Side-chain replacements in a minibinder for a Bacillus transglycosylase

An arginine stood out on one helix of the target, a transglycosylase from the Bacillus cereus group, where side chains from two helices of an 84-residue minibinder met around it.

The target's sequence was: MKTNVTCSHCQHEYKINEIKTKRVTEDIEEHYFVCPECGGEQNCFYVDKVVRKLMQHQKNLRFRLQKATSVKRKQKVWDELQETNEKVAVELDRVRKEVEGAK

The starting binder was: QSEESADELIQFIVLFFLSHARNNPEFREAYKAVVDDLEKLFAENPGSPDFKKALKDFIRSYSNVPEFAEALQIAEGLLDKAEQ

This is the structural model for those sequences.
Amino acid sequence: MKTNVTCSHCQHEYKINEIKTKRVTEDIEEHYFVCPECGGEQNCFYVDKVVRKLMQHQKNLRFRLQKATSVKRKQKVWDELQETNEKVAVELDRVRKEVEGAK
Amino acid sequence: QSEESADELIQFIVLFFLSHARNNPEFREAYKAVVDDLEKLFAENPGSPDFKKALKDFIRSYSNVPEFAEALQIAEGLLDKAEQ
Repeated sequence: MKTNVTCSHCQHEYKINEIKTKRVTEDIEEHYFVCPECGGEQNCFYVDKVVRKLMQHQKNLRFRLQKATSVKRKQKVWDELQETNEKVAVELDRVRKEVEGAK
Repeated sequence: QSEESADELIQFIVLFFLSHARNNPEFREAYKAVVDDLEKLFAENPGSPDFKKALKDFIRSYSNVPEFAEALQIAEGLLDKAEQ
């Protein structure tokens, strides 16, 4: 069977094998993927310095959660991860509006 | 390299879902629930092969949720590539 996406531009079905990045402004990078048939791009999200810092914090918290051995410590790390995830959602939205709203 | 691949994969999927949660307020709680379950899945499956196997089953369990279809197809494609 298949794990294909359908290109929104040309309807070609293909497997995604990488997520690309490109600089949109001096600080902001776009993550996207590309249809191999027509070259059409599809956005995943935009990230800036603030989002990248939060992403590093998410990574740290995920590994700390794996290593936590007590219920109390697991709960504390989990709560901090949930708080960080909310901040990421807010900042991703801010960056997208900055890029797309400037049109 | 395999451990980094799993970490990068969950990071991408989490960001993708968190971005869509803000764009789709009607489904915000559902997107958050998926992220919560995914974070638990990663925590419970240390080691890249165990997590990737668990992730494949996780993705399939959401196959009937149309608003997640693009994210699931992307995630499954990246997972299949990482297994090569």

All structures and outcomes here were computed rather than measured, with each effect judged by comparing predicted interfaces.

That arginine was Arg62. The binder's first helix ran past it toward the target's Met55 and Phe45, its second lay against the target's Trp78, and its fourth reached the target's amino-terminal region. Each variant carried replacements in the best binder so far, the incumbent.

The first variant was Val35→Ile/Lys40→Pro, in the second helix, where valine had grazed the target's Asn85 and lysine had rested on Trp78. It came out far behind in the prediction. Both new residues touched Trp78, but the binder's Asp36 no longer did. Proline may have strained the helix, though isoleucine could also have contributed.

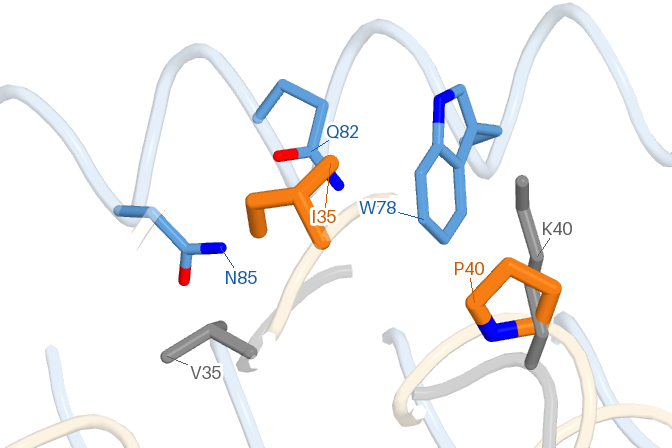
Val35→Ile/Lys40→Pro is shown near Trp78, Gln82 and Asn85, with old side chains gray, new ones orange and target residues blue. Each close-up shows one of several predicted models, with close polar atoms joined by dashes; the text counts only contacts that most of the models share.

In Asp7→Glu/Gly77→Ala, the first-helix aspartate had lain against the target's Lys59 and Phe63, while the fourth-helix glycine had scarcely reached Thr3 and Ile16. This variant was expected to be a stronger binder and became the incumbent. Glu7 kept its neighbors and added a salt bridge to Arg62, and Ala77 settled against Ile16. The longer acid's reach and alanine's preference for helices may both have helped.

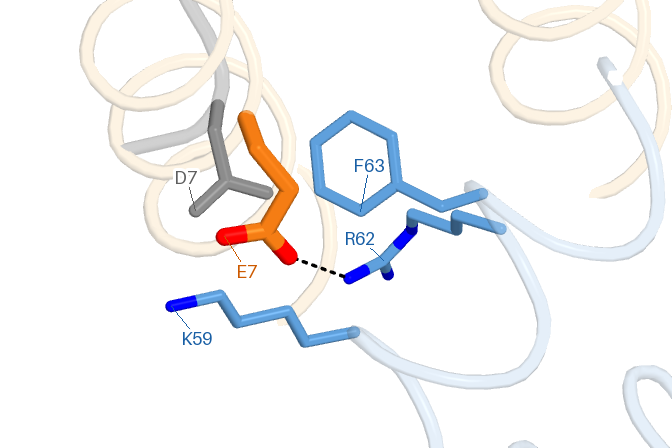
Asp7→Glu is shown with the target's Lys59, Arg62 and Phe63.

Next came Leu15→Asn/Lys81→Ala. The first-helix leucine had touched the target's Phe45, Met55 and Val88, and the fourth-helix lysine had hydrogen-bonded to the backbone of Asn17. The prediction put the pair behind. Asn15 kept Phe45 and bonded to the target's Gln58 but gave up the other hydrophobic partners, while Ala81 lost the backbone bond. A polar amide probably suited that greasy patch poorly.

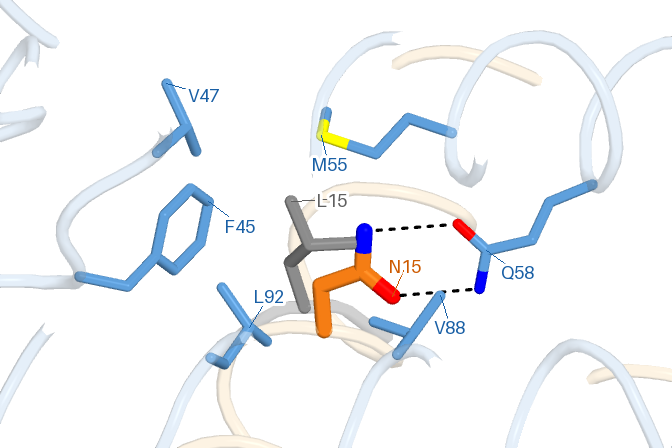
Leu15→Asn appears among the target's Phe45, Met55, Gln58 and Val88.

Tyr31→Arg/Glu76→Ala replaced a second-helix tyrosine with no lasting target contact and a fourth-helix glutamate beside the target's Met1. It came out ahead in the prediction, and both replacements were carried forward. Arg31 only brushed the target's Ala89, Ala76 stayed on Met1, and the binder's Asp36 gained contact with the target's Gln82. These small changes did not clearly explain the gain.

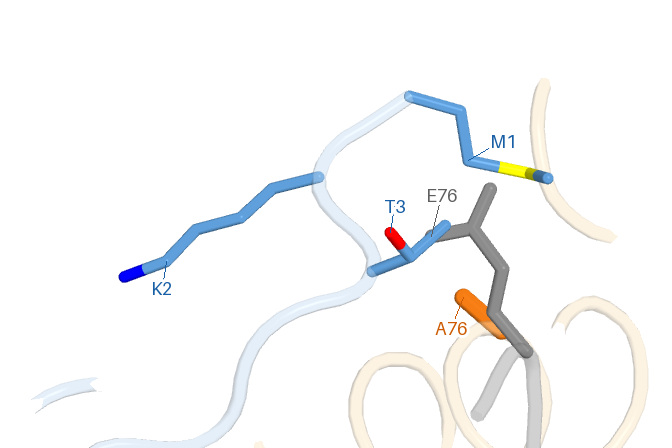
Glu76→Ala is drawn beside the target's Met1, Lys2 and Thr3.

Ser19→Ala/Asp36→Gln altered a first-helix serine hydrogen-bonded to the target's Arg96 and a second-helix aspartate that touched Trp78 and bonded to Gln82. The prediction was essentially unchanged, so the incumbent stayed. Gln36 preserved the aspartate's contacts, while Ala19 lost the Arg96 bond, which therefore seemed dispensable.

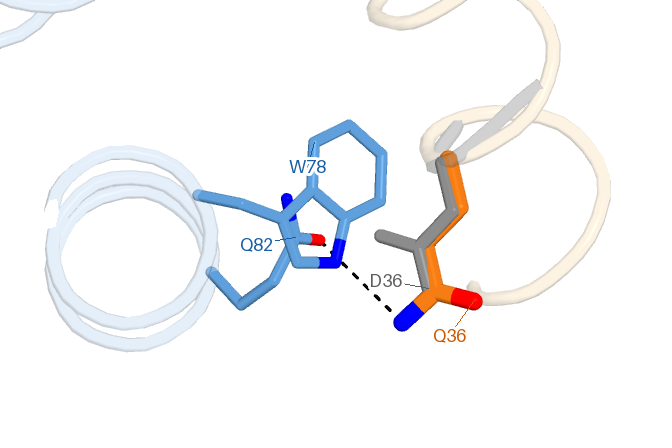
Asp36→Gln is shown with the target's Trp78 and Gln82.

Asp36→Gln/Lys40→Leu changed two residues that had both leaned on the target's Trp78. This variant came out level with the incumbent. Both new side chains still met the ring, and Gln36 bonded to Gln82, suggesting that neither original charge was needed.

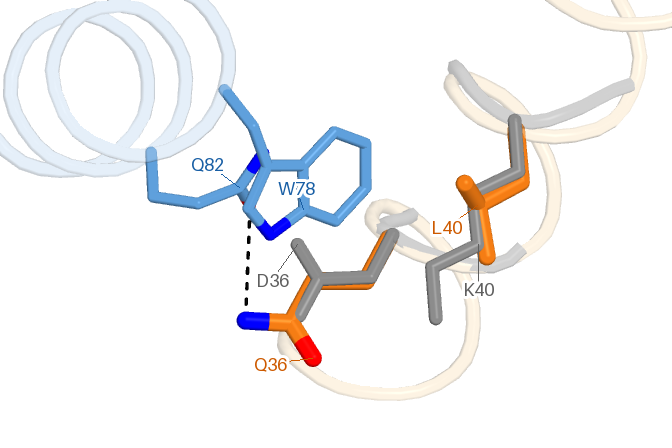
Asp36→Gln/Lys40→Leu appears beside the target's Trp78 and Gln82.

In Ala21→Pro/Ala43→Leu, the first-helix alanine had made no consistent target contact, and the second-helix alanine had sat against the target's Leu65. A much weaker binder was predicted. Neither new residue held a target contact, the binder shifted position, and its Gln11 lost a hydrogen bond to Arg62. Proline may have distorted its helix, or leucine may have been too large for the alanine's place.

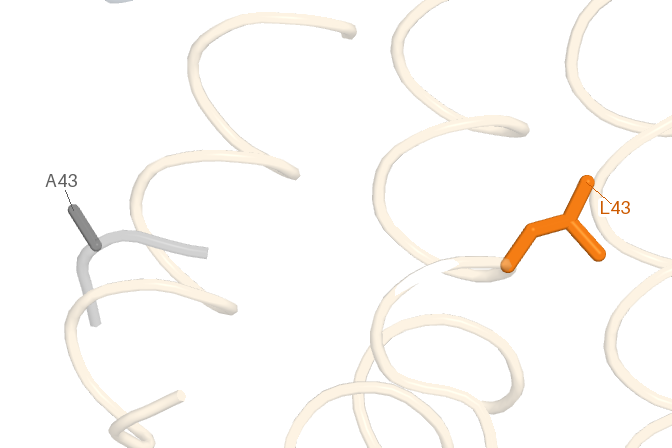
Ala43→Leu is shown with the old binder laid onto the new pose and no target residue near enough to draw.

Ser19→Leu/Ile74→Ala replaced the serine bonded to Arg96 and a fourth-helix isoleucine resting on the target's Phe33. It fell far behind in the prediction. Leu19 reached the target's Phe45, Leu92 and Asp93, whereas Ala74 only skimmed Phe33. Since losing the serine's bond had been tolerated earlier, the likelier causes were lost hydrophobic bulk at position 74 or crowding at 19.

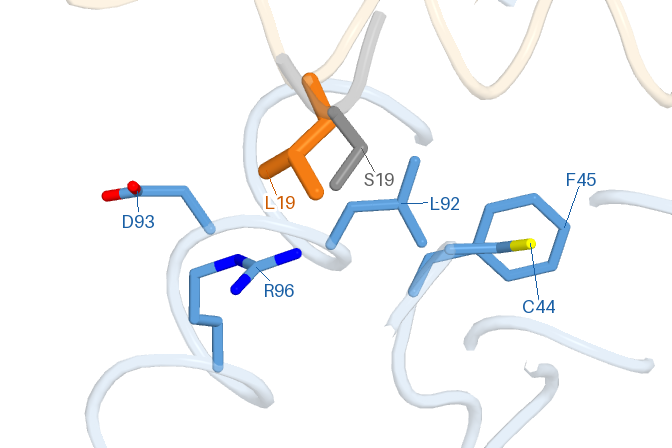
Ser19→Leu appears among the target's Phe45, Leu92, Asp93 and Arg96.

With Leu18→Val/Glu70→Gln, the first-helix leucine had covered the target's Asn85, Val88 and Ala89, and the fourth-helix glutamate had just grazed Gln42. Predicted binding hardly moved, and neither replacement was kept. Val18 met the target's Ala89 and Leu92, and Gln70 stayed peripheral. A smaller hydrophobic residue apparently sufficed at position 18.

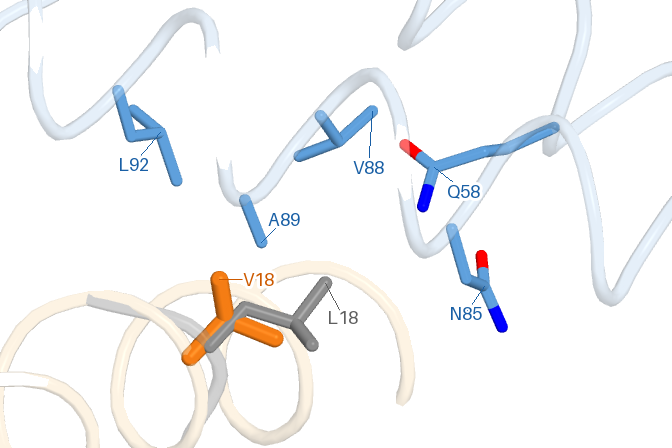
Leu18→Val is drawn with the target's Asn85, Val88, Ala89 and Leu92.

Gln11→Leu/Leu18→Glu changed that same leucine and a first-helix glutamine that had touched the target's Met55 and hydrogen-bonded to Arg62. The result was expected to be a far weaker binder. Leu11 kept Met55 but could not make the bond, and Glu18 retained only Ala89. Either removing the arginine's polar partner or bringing a charge to a largely hydrophobic surface could have been costly.

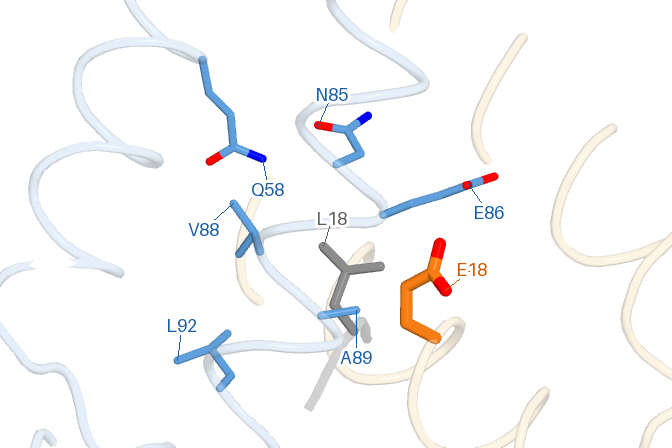
Leu18→Glu is shown near the target's Asn85, Glu86, Val88 and Ala89.

Val14→Leu/Val35→Ile enlarged valines in the first and second helices. Both had lightly touched the target's Asn85, and Val14 had also brushed Gln58 and Arg62. The prediction placed this variant far behind. Ile35 now lay against Asn85 and Leu14 remained marginal, while the binder's Glu7 lost its salt bridge to Arg62. Extra bulk may have disturbed the fit. Ile35 had now featured in two large setbacks, though never alone.

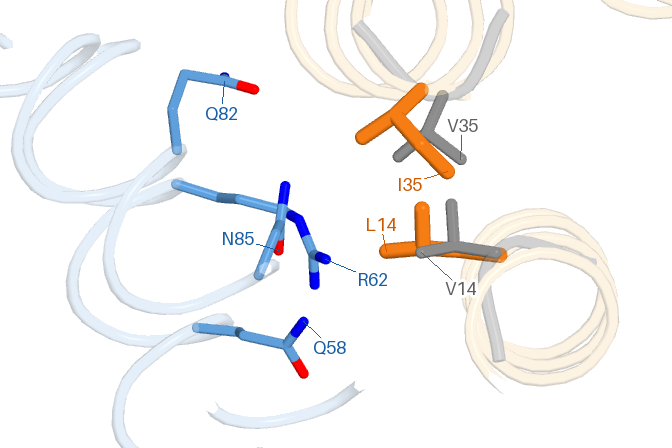
Val14→Leu/Val35→Ile appears with the target's Gln58, Arg62, Gln82 and Asn85.

Glu39→Phe/Asp80→Ala replaced two acids. The second-helix glutamate had formed a salt bridge with the target's Arg62, bonded to Asn85 and touched Trp78 and Leu81; the fourth-helix aspartate had paired with the target's Lys15 and touched Thr3. Much weaker binding was expected. Phe39 lay against Trp78, Leu81 and Asn85, and Ala80 kept Thr3, but both salt bridges and the hydrogen bond vanished. Nonpolar contact seemingly could not make up for them.

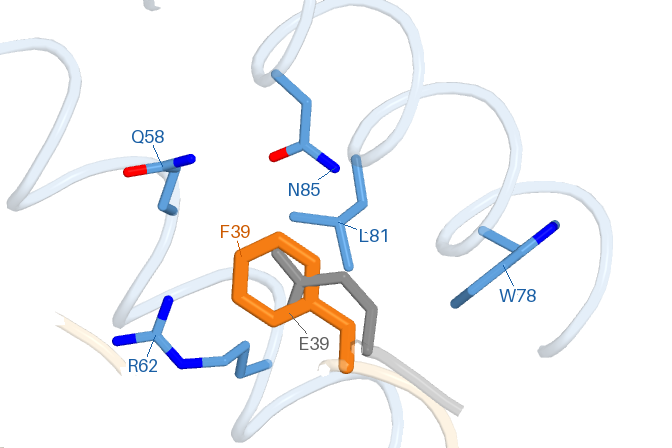
Glu39→Phe is drawn among the target's Arg62, Trp78, Leu81 and Asn85.

In Phe12→Ile/Arg22→Gln, the first-helix phenylalanine had contacted the target's Ile19, Cys44 and Phe45, and the loop arginine had paired with Asp93. The prediction was roughly a tie, leaving the incumbent in place. Ile12 only grazed Phe45, and Gln22 touched the target's Ala89 and Asp93 without a salt bridge. The contacts did not explain why these losses cost so little.

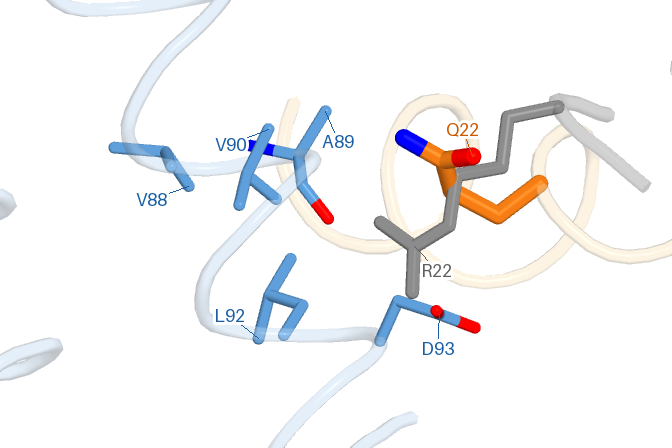
Arg22→Gln is shown near the target's Ala89, Leu92 and Asp93.

Asp36→Ala/Lys40→Ala shortened the two residues on the target's Trp78, of which the aspartate had also bonded to Gln82. It came out about even and was not adopted. Both alanines still touched Trp78, although the Gln82 bond disappeared, as did the contacts between the binder's Phe42 and the target's Gln66. None of the lost interactions appeared essential.

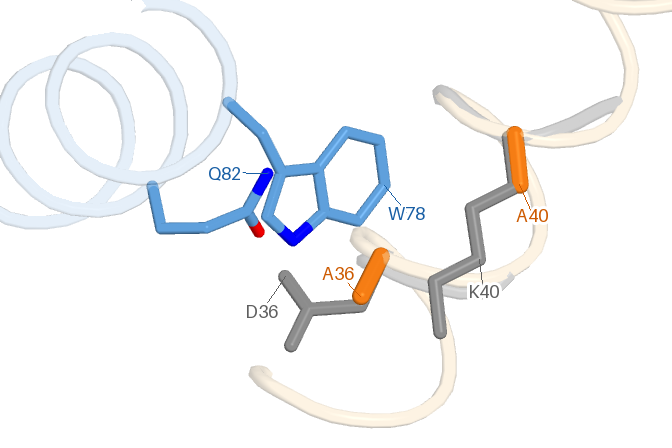
Asp36→Ala/Lys40→Ala is drawn beside the target's Trp78 and Gln82.

Arg60→Leu/Glu70→Asp involved a third-helix arginine on the target's Met1 and the glutamate at the fringe of Gln42. Expected binding stayed much the same, and the incumbent remained. Leu60 kept Met1 while Asp70 made no regular contact, suggesting that both positions were permissive.

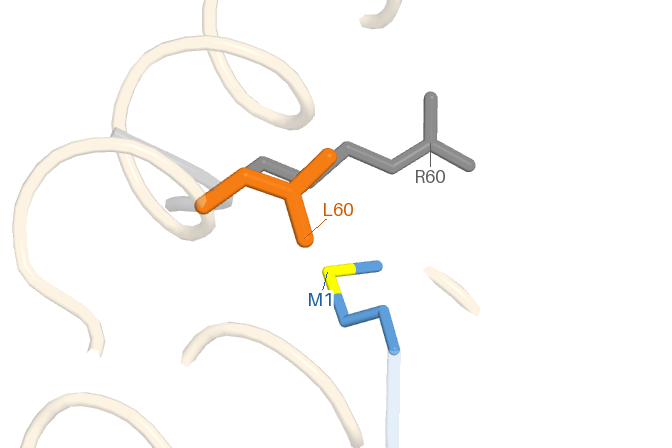
Arg60→Leu appears with the target's Met1.

In Phe42→Leu/Lys81→Thr, the second-helix phenylalanine had spanned the target's Arg62, Phe63 and Gln66, and the lysine had rested on Asn17. This variant trailed far behind in the prediction. Leu42 kept only Arg62, and the binder's Glu7 lost its salt bridge, whereas Thr81 retained Asn17 and bonded to the backbone of the target's Ile16. Loss of the broad aromatic ring seemed the likelier cause, though it was not tested alone.

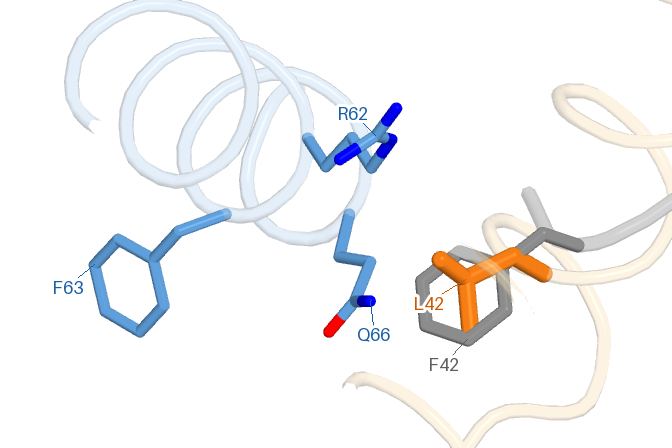
Phe42→Leu is shown with the target's Arg62, Phe63 and Gln66.

Glu4→Pro/Asn45→Gln replaced a first-helix glutamate paired with the target's Lys59 and a loop asparagine that scarcely reached Gln66. The variant was expected to be a weaker binder. Neither new residue maintained a target contact. The missing salt bridge was a plausible reason, as was proline's effect on the helix.

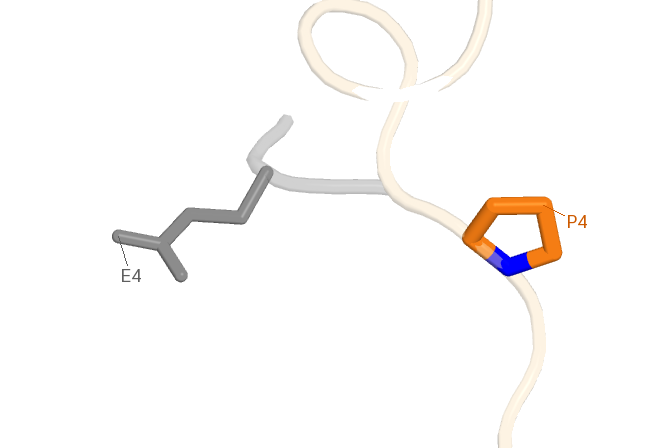
Glu4→Pro is shown with the old binder overlaid on the new pose and no target residue close enough to include.

Gln11→Met/Ala76→Phe changed the glutamine bonded to Arg62 and the alanine on the target's Met1. It came out behind in the prediction by a wide margin. The binder's Met11 touched the target's Met55, Gln58 and Lys59, and Phe76 added Thr3, yet the Arg62 bond was gone. Both variants with a nonpolar residue at position 11 had fared badly, hinting that the amide mattered, although each carried a second replacement.

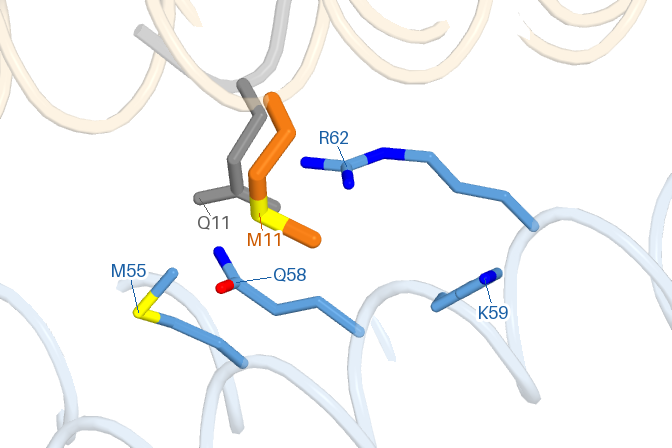
Gln11→Met appears among the target's Met55, Gln58, Lys59 and Arg62.

Glu7→Lys/Ala77→Gln replaced the glutamate that touched the target's Lys59 and Phe63 and paired with Arg62, along with the alanine on Ile16. The prediction was for weaker binding. Lys7 lost all those contacts, probably repelled by the target's positive charges. Gln77 bonded to the backbone of the target's Thr3 and Ile16, but any benefit was apparently outweighed.

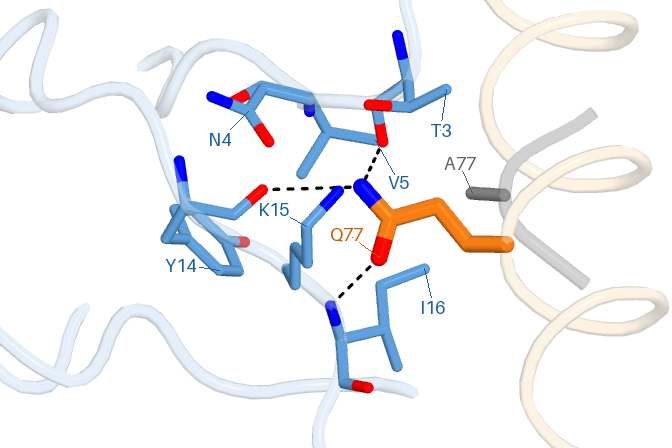
Ala77→Gln is drawn with the target's Thr3, Lys15 and Ile16.

The best design overall carried Asp7→Glu/Tyr31→Arg/Glu76→Ala/Gly77→Ala. It was expected to be a stronger binder than the start, and its interface was predicted with confidence.

Its sequence was: QSEESAEELIQFIVLFFLSHARNNPEFREARKAVVDDLEKLFAENPGSPDFKKALKDFIRSYSNVPEFAEALQIAAALLDKAEQ

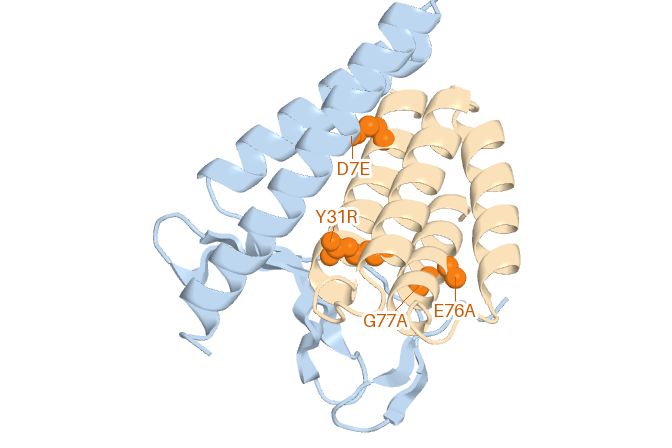
The whole complex is shown with the target pale blue, the binder pale orange and side chains that differ from the start as orange spheres.

Because replacements came in pairs, the lessons for single positions remained inferences. Above all, the predictions favored a binder that surrounded the target's Arg62, with glutamates at binder positions 7 and 39, a hydrogen-bonding glutamine at 11 and an aromatic ring at 42, plus an acid at 4 facing the target's Lys59. They also favored hydrophobic side chains at 15, 18 and 74, against the target's Phe45, Ala89 and Phe33 respectively, and the best design had alanines at 76 and 77 and arginine at 31.

Binder positions 12, 22, 36, 40, 60 and 70 accepted some change with little predicted effect. The predictions argued against prolines in the helices, a positive charge at 7, nonpolar residues in place of the arginine's polar partners, polar residues at 15 or 18, and extra bulk at 14, 19, 35 or 43.